# A nanobody against an Oppiidae cytochrome b5 domain

A histidine of the kind that holds the heme iron in cytochrome b5 marked this site on the target, a cytochrome b5 heme-binding domain-containing protein from Oppiidae. All structures and binding outcomes here were predicted by computer, not measured.

Target sequence: MSNNKSAKSYTIDEVAKHKTKDSLWIIISGEVFDVTKFVAKHPGGCDPIMNFAGKDATNAFVGTHSDNADKLKTQYKIGVIKKP

Starting nanobody: DVQLVESGGGLVNPGGSLRLSCAASGRIPSYYFTGWFRQAPGKEREFVVAINSDGIILDAVSLEGRFTISRDNAKNTVYLQINSLRPEDTAVYYCASFSFYSFLLGGGGLPNAYWGQGTLVTVSS

Computed backbone of the complex, before any changes:
């Protein structure tokens, strides 16, 4: 079994390893997002995202409209966080 | 209607400090961040620091922690303490309120953000 993107899960410790501009992941509401492409395209404008590099960013996204959440998932979601 | 009004800009010596204020009026969604961007002559506008109503802070790591933000929720006012000022900090400082979601989806742009008029900070060389 090679890749299973829809079932991929990660621990918090695995996500925490992805905290640089070369590989940058964030957690939103239990879902894992790889935003490395965003950072690569916008090196001068990415500073706010670095505050959550490899960490849980859920509180920064509270109250966001569902259409924006769907767009973010399509572009960046790579999996979910494993239950403790 | 939302208005952001900055104050506290001025001329300072290198190594000095300034405190900027941004008073907000009107309805801003509670999940918006309010904070500061700056634009030096001939340069692109750059992010400095922002805070939301829950006290979550976004800061620019390139500014070496010289910029400290705080919020008075009762006054709906955000403050920026700028320490150890350098000539390269000379810029117009703009208060802005924005959604972090829109920032990420807009590719670093700020659609639907609210902007103040700006306040000039000049650090003598």
């Amino acid at each position: 079994m090679s890749n299973n993107k829809s079932a991929k899960s990660y621990t918090i410790d695995e996500v925490a390893k992805h905290k640089t501009k070369d590989s940058l992941w964030i957690i939103i509401s239990g879902e894992v997002f790889d935003v490395t492409k965003f950072v690569a395209k916008h090196p001068g404008g990415c500073d706010p995202i670095m505050n959550f590099a490899g960490k849980d960013a859920t509180n920064a996204f509270v109250g966001t409209h569902s259409d924006n959440a769907d767009k973010l998932k399509t572009q960046y979601k790579i999996g979910v966080i494993k239950k403790p | 209607d939302v208005q952001l009004v900055e104050s506290g800009g001025g001329l300072v010596n290198p190594g000095g400090s300034l405190r900027l204020s941004c008073a907000a009026s009107g309805r801003i969604p509670s999940y918006y961040f309010t904070g500061w961007f700056r634009q030096a002559p001939g340069k692109e506008r750059e992010f400095v620091v922002a805070i939301n109503s829950d006290g979550i802070i976004l800061d620019a790591v390139s500014l070496e922690g010289r910029f400290t933000i705080s919020r008075d929720n009762a006054k709906n006012t955000v403050y920026l303490q700028i320490n150890s000022l350098r000539p390269e900090d000379t810029a117009v400082y703009y208060c802005a309120s924005f959604s972090f979601y829109s920032f990420l989806l807009g590719g670093g742009g700020l659609p639907n953000a609210y902007w103040g008029q700006g306040t000039l900070v000049t650090v003598s060389s």

Numbering is sequential along each chain and follows no antibody scheme. Each candidate was made by changing the template, the best nanobody so far.

## D to W at position 59, F to I at position 103

With W59 in CDR2 and I103 in CDR3, predicted binding was stronger, and this candidate became the template. Position 59 kept its backbone hydrogen bond to target N51. I103 retained target F38 and P48 and added I49, while binder L104 reached target V35. The branched side chain may have fitted better, although neither change was tested alone.

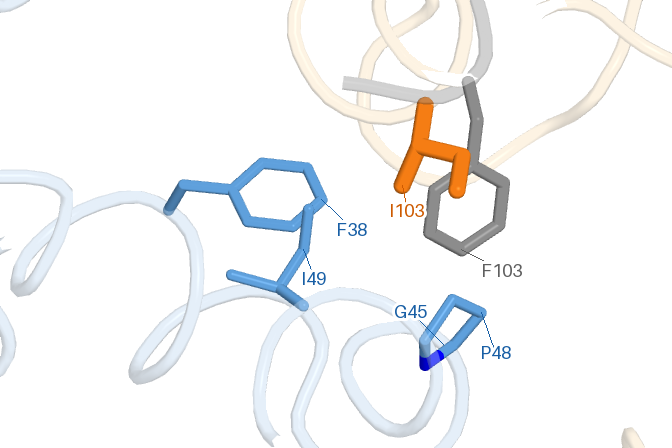
F to I at position 103, with the old side chain gray, the new one orange, and target F38, P48 and I49 blue. These views use one predicted model apiece and draw its polar contacts as dashes; a bond that most other predictions lack is treated as absent in the text.

## D to N at position 54

Placing N54 in CDR2 left predicted affinity about level, and the template stood. Neither residue made steady contact with the target, so the charge probably mattered little.

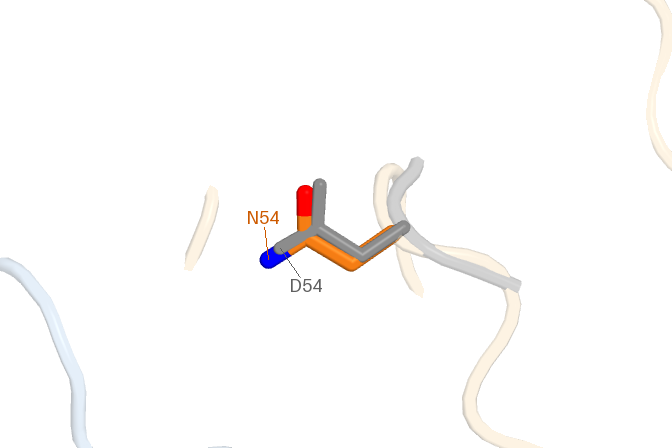
D to N at position 54, with no target residue near enough to draw.

## W to T at position 59, L to Y at position 104

Predicted affinity fell sharply with T59 and Y104, and no reliable complex emerged. In the template's CDR3, L104 had nestled among target V35, F38, I49, F61 and L72. Tyrosine may have been too large or polar for that hollow, though T59 could have contributed.

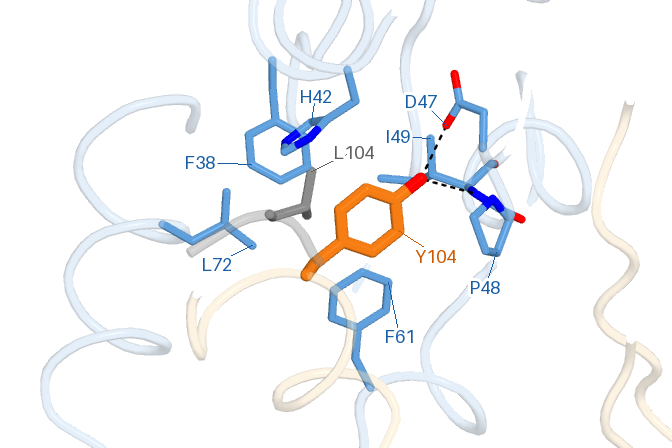
L to Y at position 104, near target F38, I49, F61 and L72.

## L to E at position 58, I to F at position 103

Combining E58 in CDR2 with F103 made the modelled interaction much weaker and its geometry uncertain. L58 had rested against target N51 and F52. Since the starting nanobody accommodated F103, a charge beside the target's aromatic ring seemed the likelier problem.

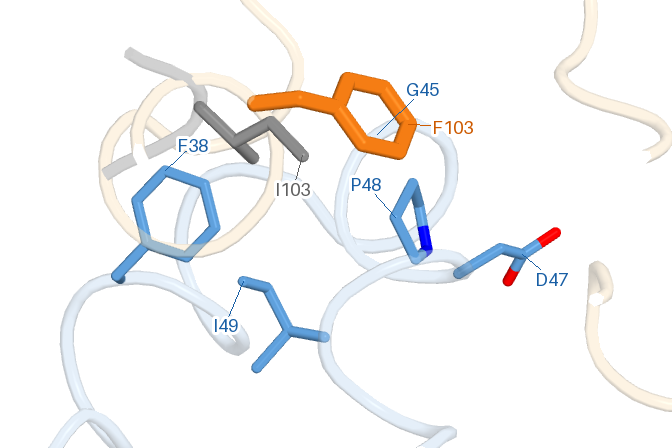
I to F at position 103, overlaid on the template's pose near target F38, P48 and I49.

## F to I at position 33, Y to S at position 101

Together, I33 in CDR1 and S101 in CDR3 were predicted to be harmless, but were not adopted. I33 only grazed target A60, and S101 kept target F61 while losing T64 and N68. New contacts elsewhere, including binder F37 against target P48, may have compensated.

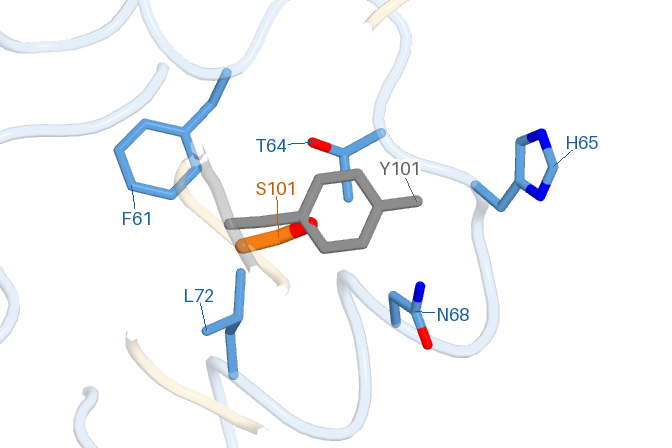
Y to S at position 101, near target F61, T64 and N68.

## I to F at position 103, L to Q at position 105

Predicted binding was weaker with F103 and Q105 in CDR3. Position 103 kept only target P48, while position 105 gave up target N68, K71 and L72 and merely brushed F38. Lost hydrophobic packing at either position could explain the decline.

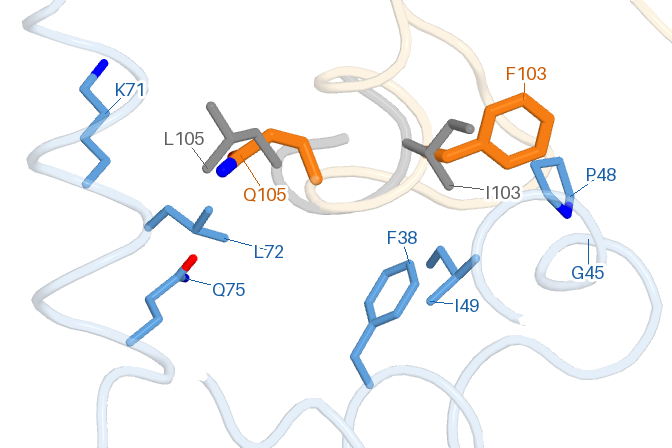
I to F at position 103 and L to Q at position 105, near target F38, P48, K71 and L72.

## L to R at position 58, Y to H at position 101

The candidate carrying R58 and H101 showed a large decrease in predicted affinity and could not be placed reliably. L58 had covered target F52, and Y101 had met target F61, T64 and N68. More polar replacements may have suited these partly aromatic surfaces poorly.

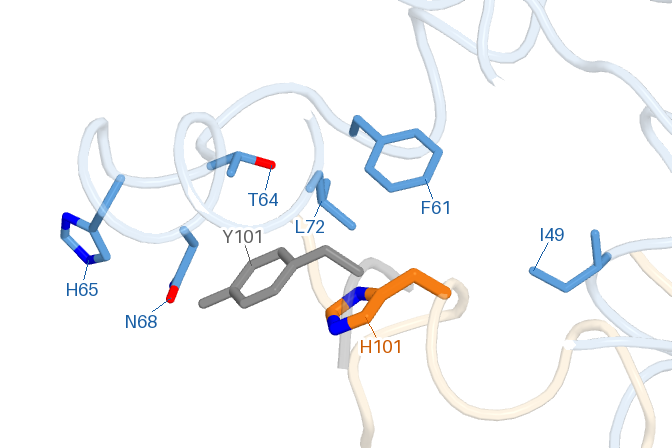
Y to H at position 101, overlaid on the template's pose near target F61, T64 and N68.

## W to L at position 59, L to E at position 104

Introducing L59 and E104 was predicted to be very harmful, leaving no dependable binding arrangement. Position 59 had bonded through its backbone, which leucine could also offer, so suspicion fell on burying a carboxylate in the hollow around binder L104.

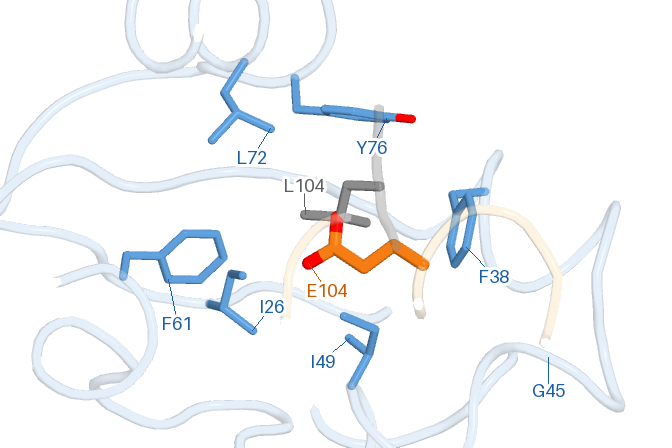
L to E at position 104, overlaid on the template's pose near target F38, F61, L72 and Y76.

## F to V at position 33

With V33 alone, predicted affinity rose, giving a new template. Valine scarcely reached target A60, on which phenylalanine had rested, so the local contact did not explain the gain. The smaller residue may have let the nanobody resettle: framework F37 and F47 gained target P48 and N51, respectively, although some loop contacts were lost.

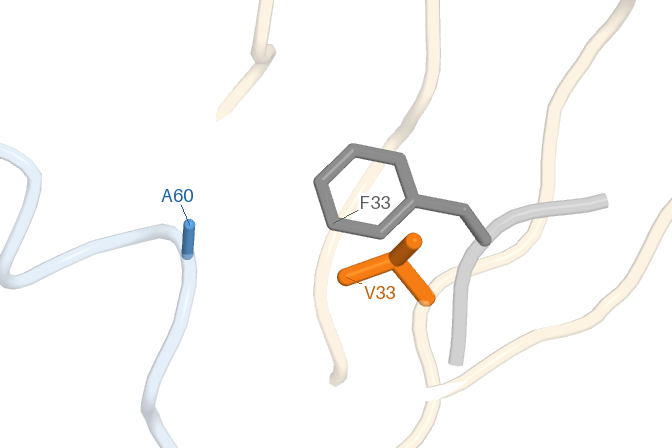
F to V at position 33, beside target A60.

## L to E at position 104, L to Y at position 110

The modelled interaction got far weaker with E104 and Y110 in CDR3, and no trustworthy structure resulted. L110 had only skimmed target P48, whereas L104 had filled the hydrophobic hollow. A buried charge was again plausible, though not isolated.

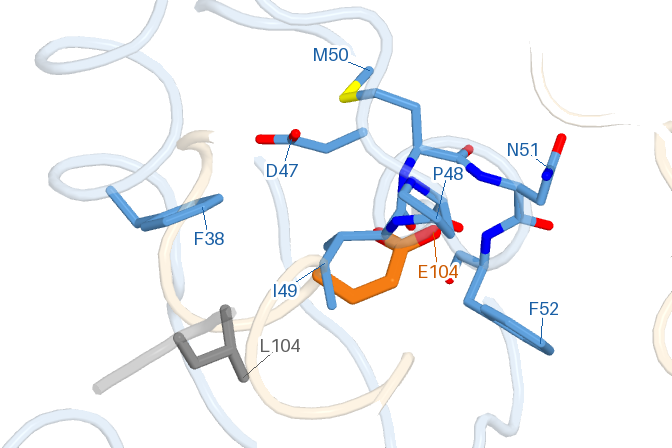
L to E at position 104, overlaid on the template's pose with target F38, P48 and I49.

## N to R at position 52

Predicted affinity decreased with R52 in CDR2. Like asparagine, it hydrogen-bonded to the backbone of target N59 and lay against V62, so the contacts left the loss unexplained.

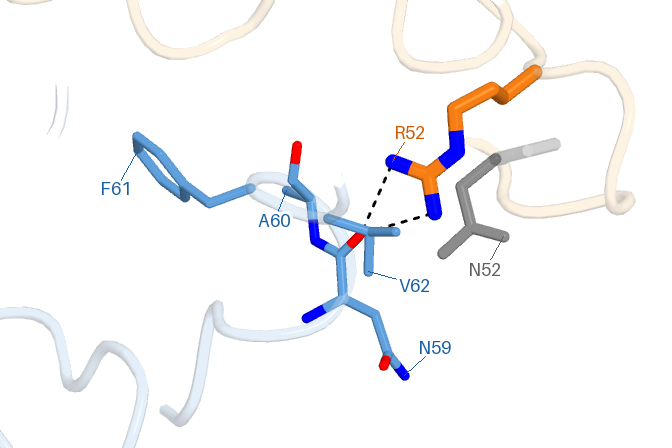
N to R at position 52, near target N59 and V62.

## F to W at position 100, I to F at position 103

Enlarging two CDR3 residues to W100 and F103 made predicted binding much weaker, with no well-defined complex. F100 had fitted among target P48, I49, F52, A60 and F61, sharing the first two with binder I103. The added bulk may have crowded this patch.

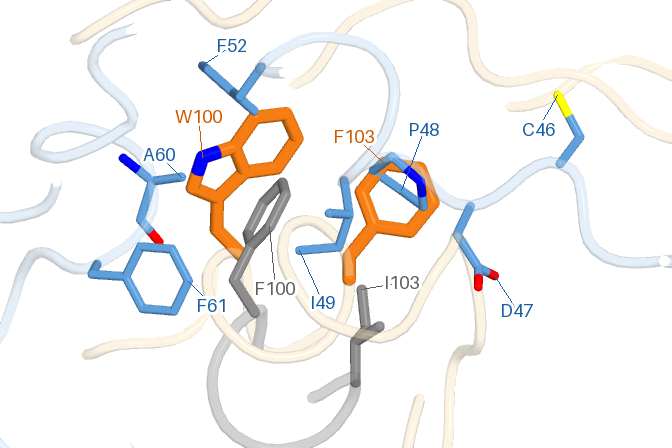
F to W at position 100 and I to F at position 103, overlaid on the template's pose near target P48, I49 and F52.

## D to N at position 54, Y to T at position 101

Pairing N54 with T101 increased predicted affinity, and both entered the template. Position 54 still only grazed target V62. T101 gave up tyrosine's contacts with target F61, H65 and A69, kept N68 and L72, and hydrogen-bonded to T64. That bond was a plausible source of the gain, since N54 alone had been neutral in an earlier template.

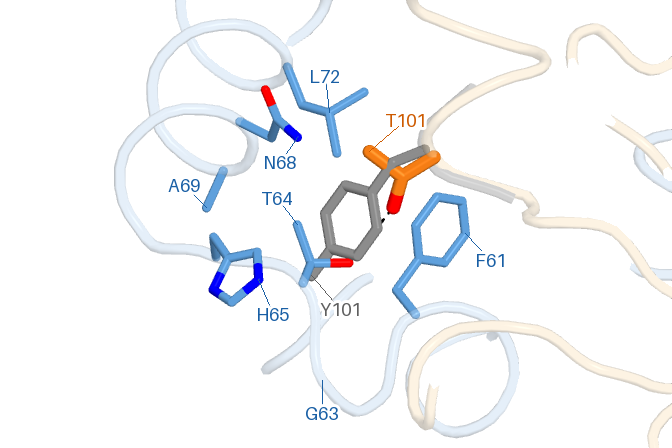
Y to T at position 101, near target T64, N68 and L72.

## I to L at position 103, G to Y at position 108

With L103 and Y108 in CDR3, predicted affinity fell steeply. Y108 gained a hydrogen bond to the backbone of target C46, but position 103 lost target I49, and framework F37 and F47 each lost a contact. Either the altered branching or the loss of a flexible glycine may have shifted the loop.

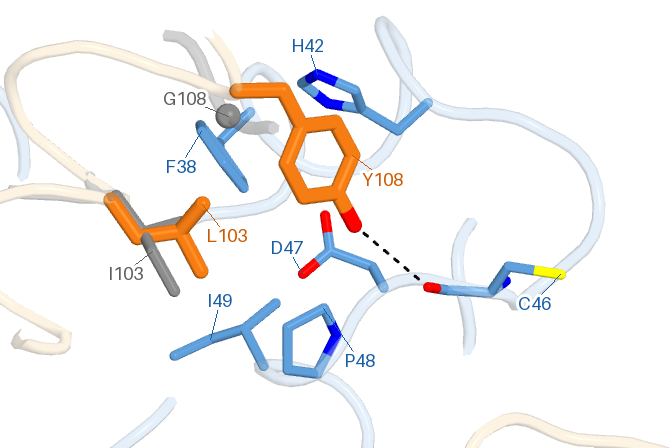
I to L at position 103 and G to Y at position 108, near target F38, H42, C46 and I49.

## Y to A at position 31, F to E at position 100

A31 in CDR1 and E100 in CDR3 were jointly predicted to be very harmful, and the nanobody's placement became uncertain. Y31 had leaned on target G63 alone, so exchanging the extensively packed F100 ring for a charge probably cost more.

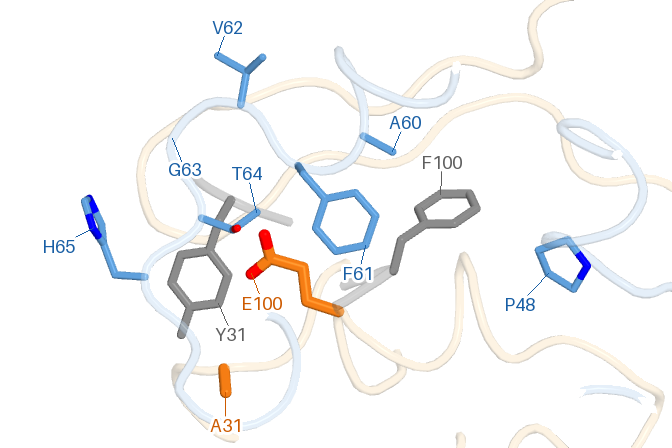
Y to A at position 31 and F to E at position 100, near target P48, F61 and G63.

## F to Y at position 100

Predicted binding was essentially unchanged with Y100, and the template kept phenylalanine. Tyrosine met the same target residues, suggesting that the patch had room for a hydroxyl but gained nothing from it.

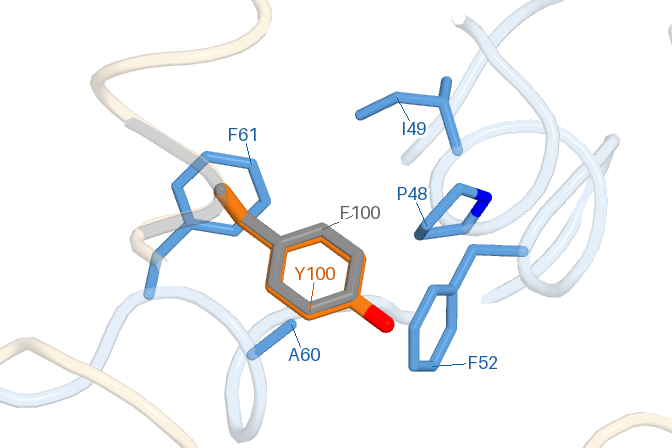
F to Y at position 100, among target P48, I49, F52, A60 and F61.

## The resulting nanobody

The best design carried V33, N54, W59, T101 and I103. Its predicted binding was far stronger than the starting nanobody's, and its interface was modelled with confidence.

Final sequence: DVQLVESGGGLVNPGGSLRLSCAASGRIPSYYVTGWFRQAPGKEREFVVAINSNGIILWAVSLEGRFTISRDNAKNTVYLQINSLRPEDTAVYYCASFSFTSILLGGGGLPNAYWGQGTLVTVSS

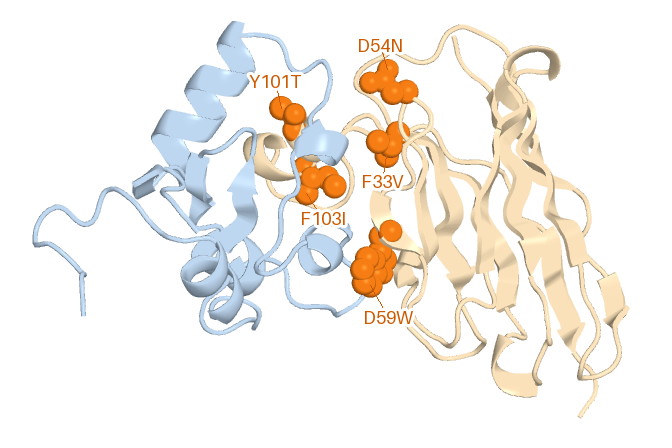
The final complex, with the target pale blue, the nanobody pale orange and its changed side chains as orange spheres.

## What the target wanted

The predictions favored a hydrophobic CDR3 core: phenylalanine or tyrosine at 100 against target P48, I49, F52 and F61, isoleucine at 103 beside target F38, and leucine at 104 in the adjoining hollow. Binder L58 and L105 extended the packing to target F52 and L72, respectively. Around this core, the predictions favored a small valine at 33 and, probably, threonine at 101 bonding to target T64. The backbone of binder G107 held the site's histidine, H42.

The predictions disfavored arginine at 52 and, on the evidence of paired changes only, charge at 58, 100 or 104, tryptophan at 100, phenylalanine or leucine at 103, tyrosine at 104 or 108, and glutamine at 105.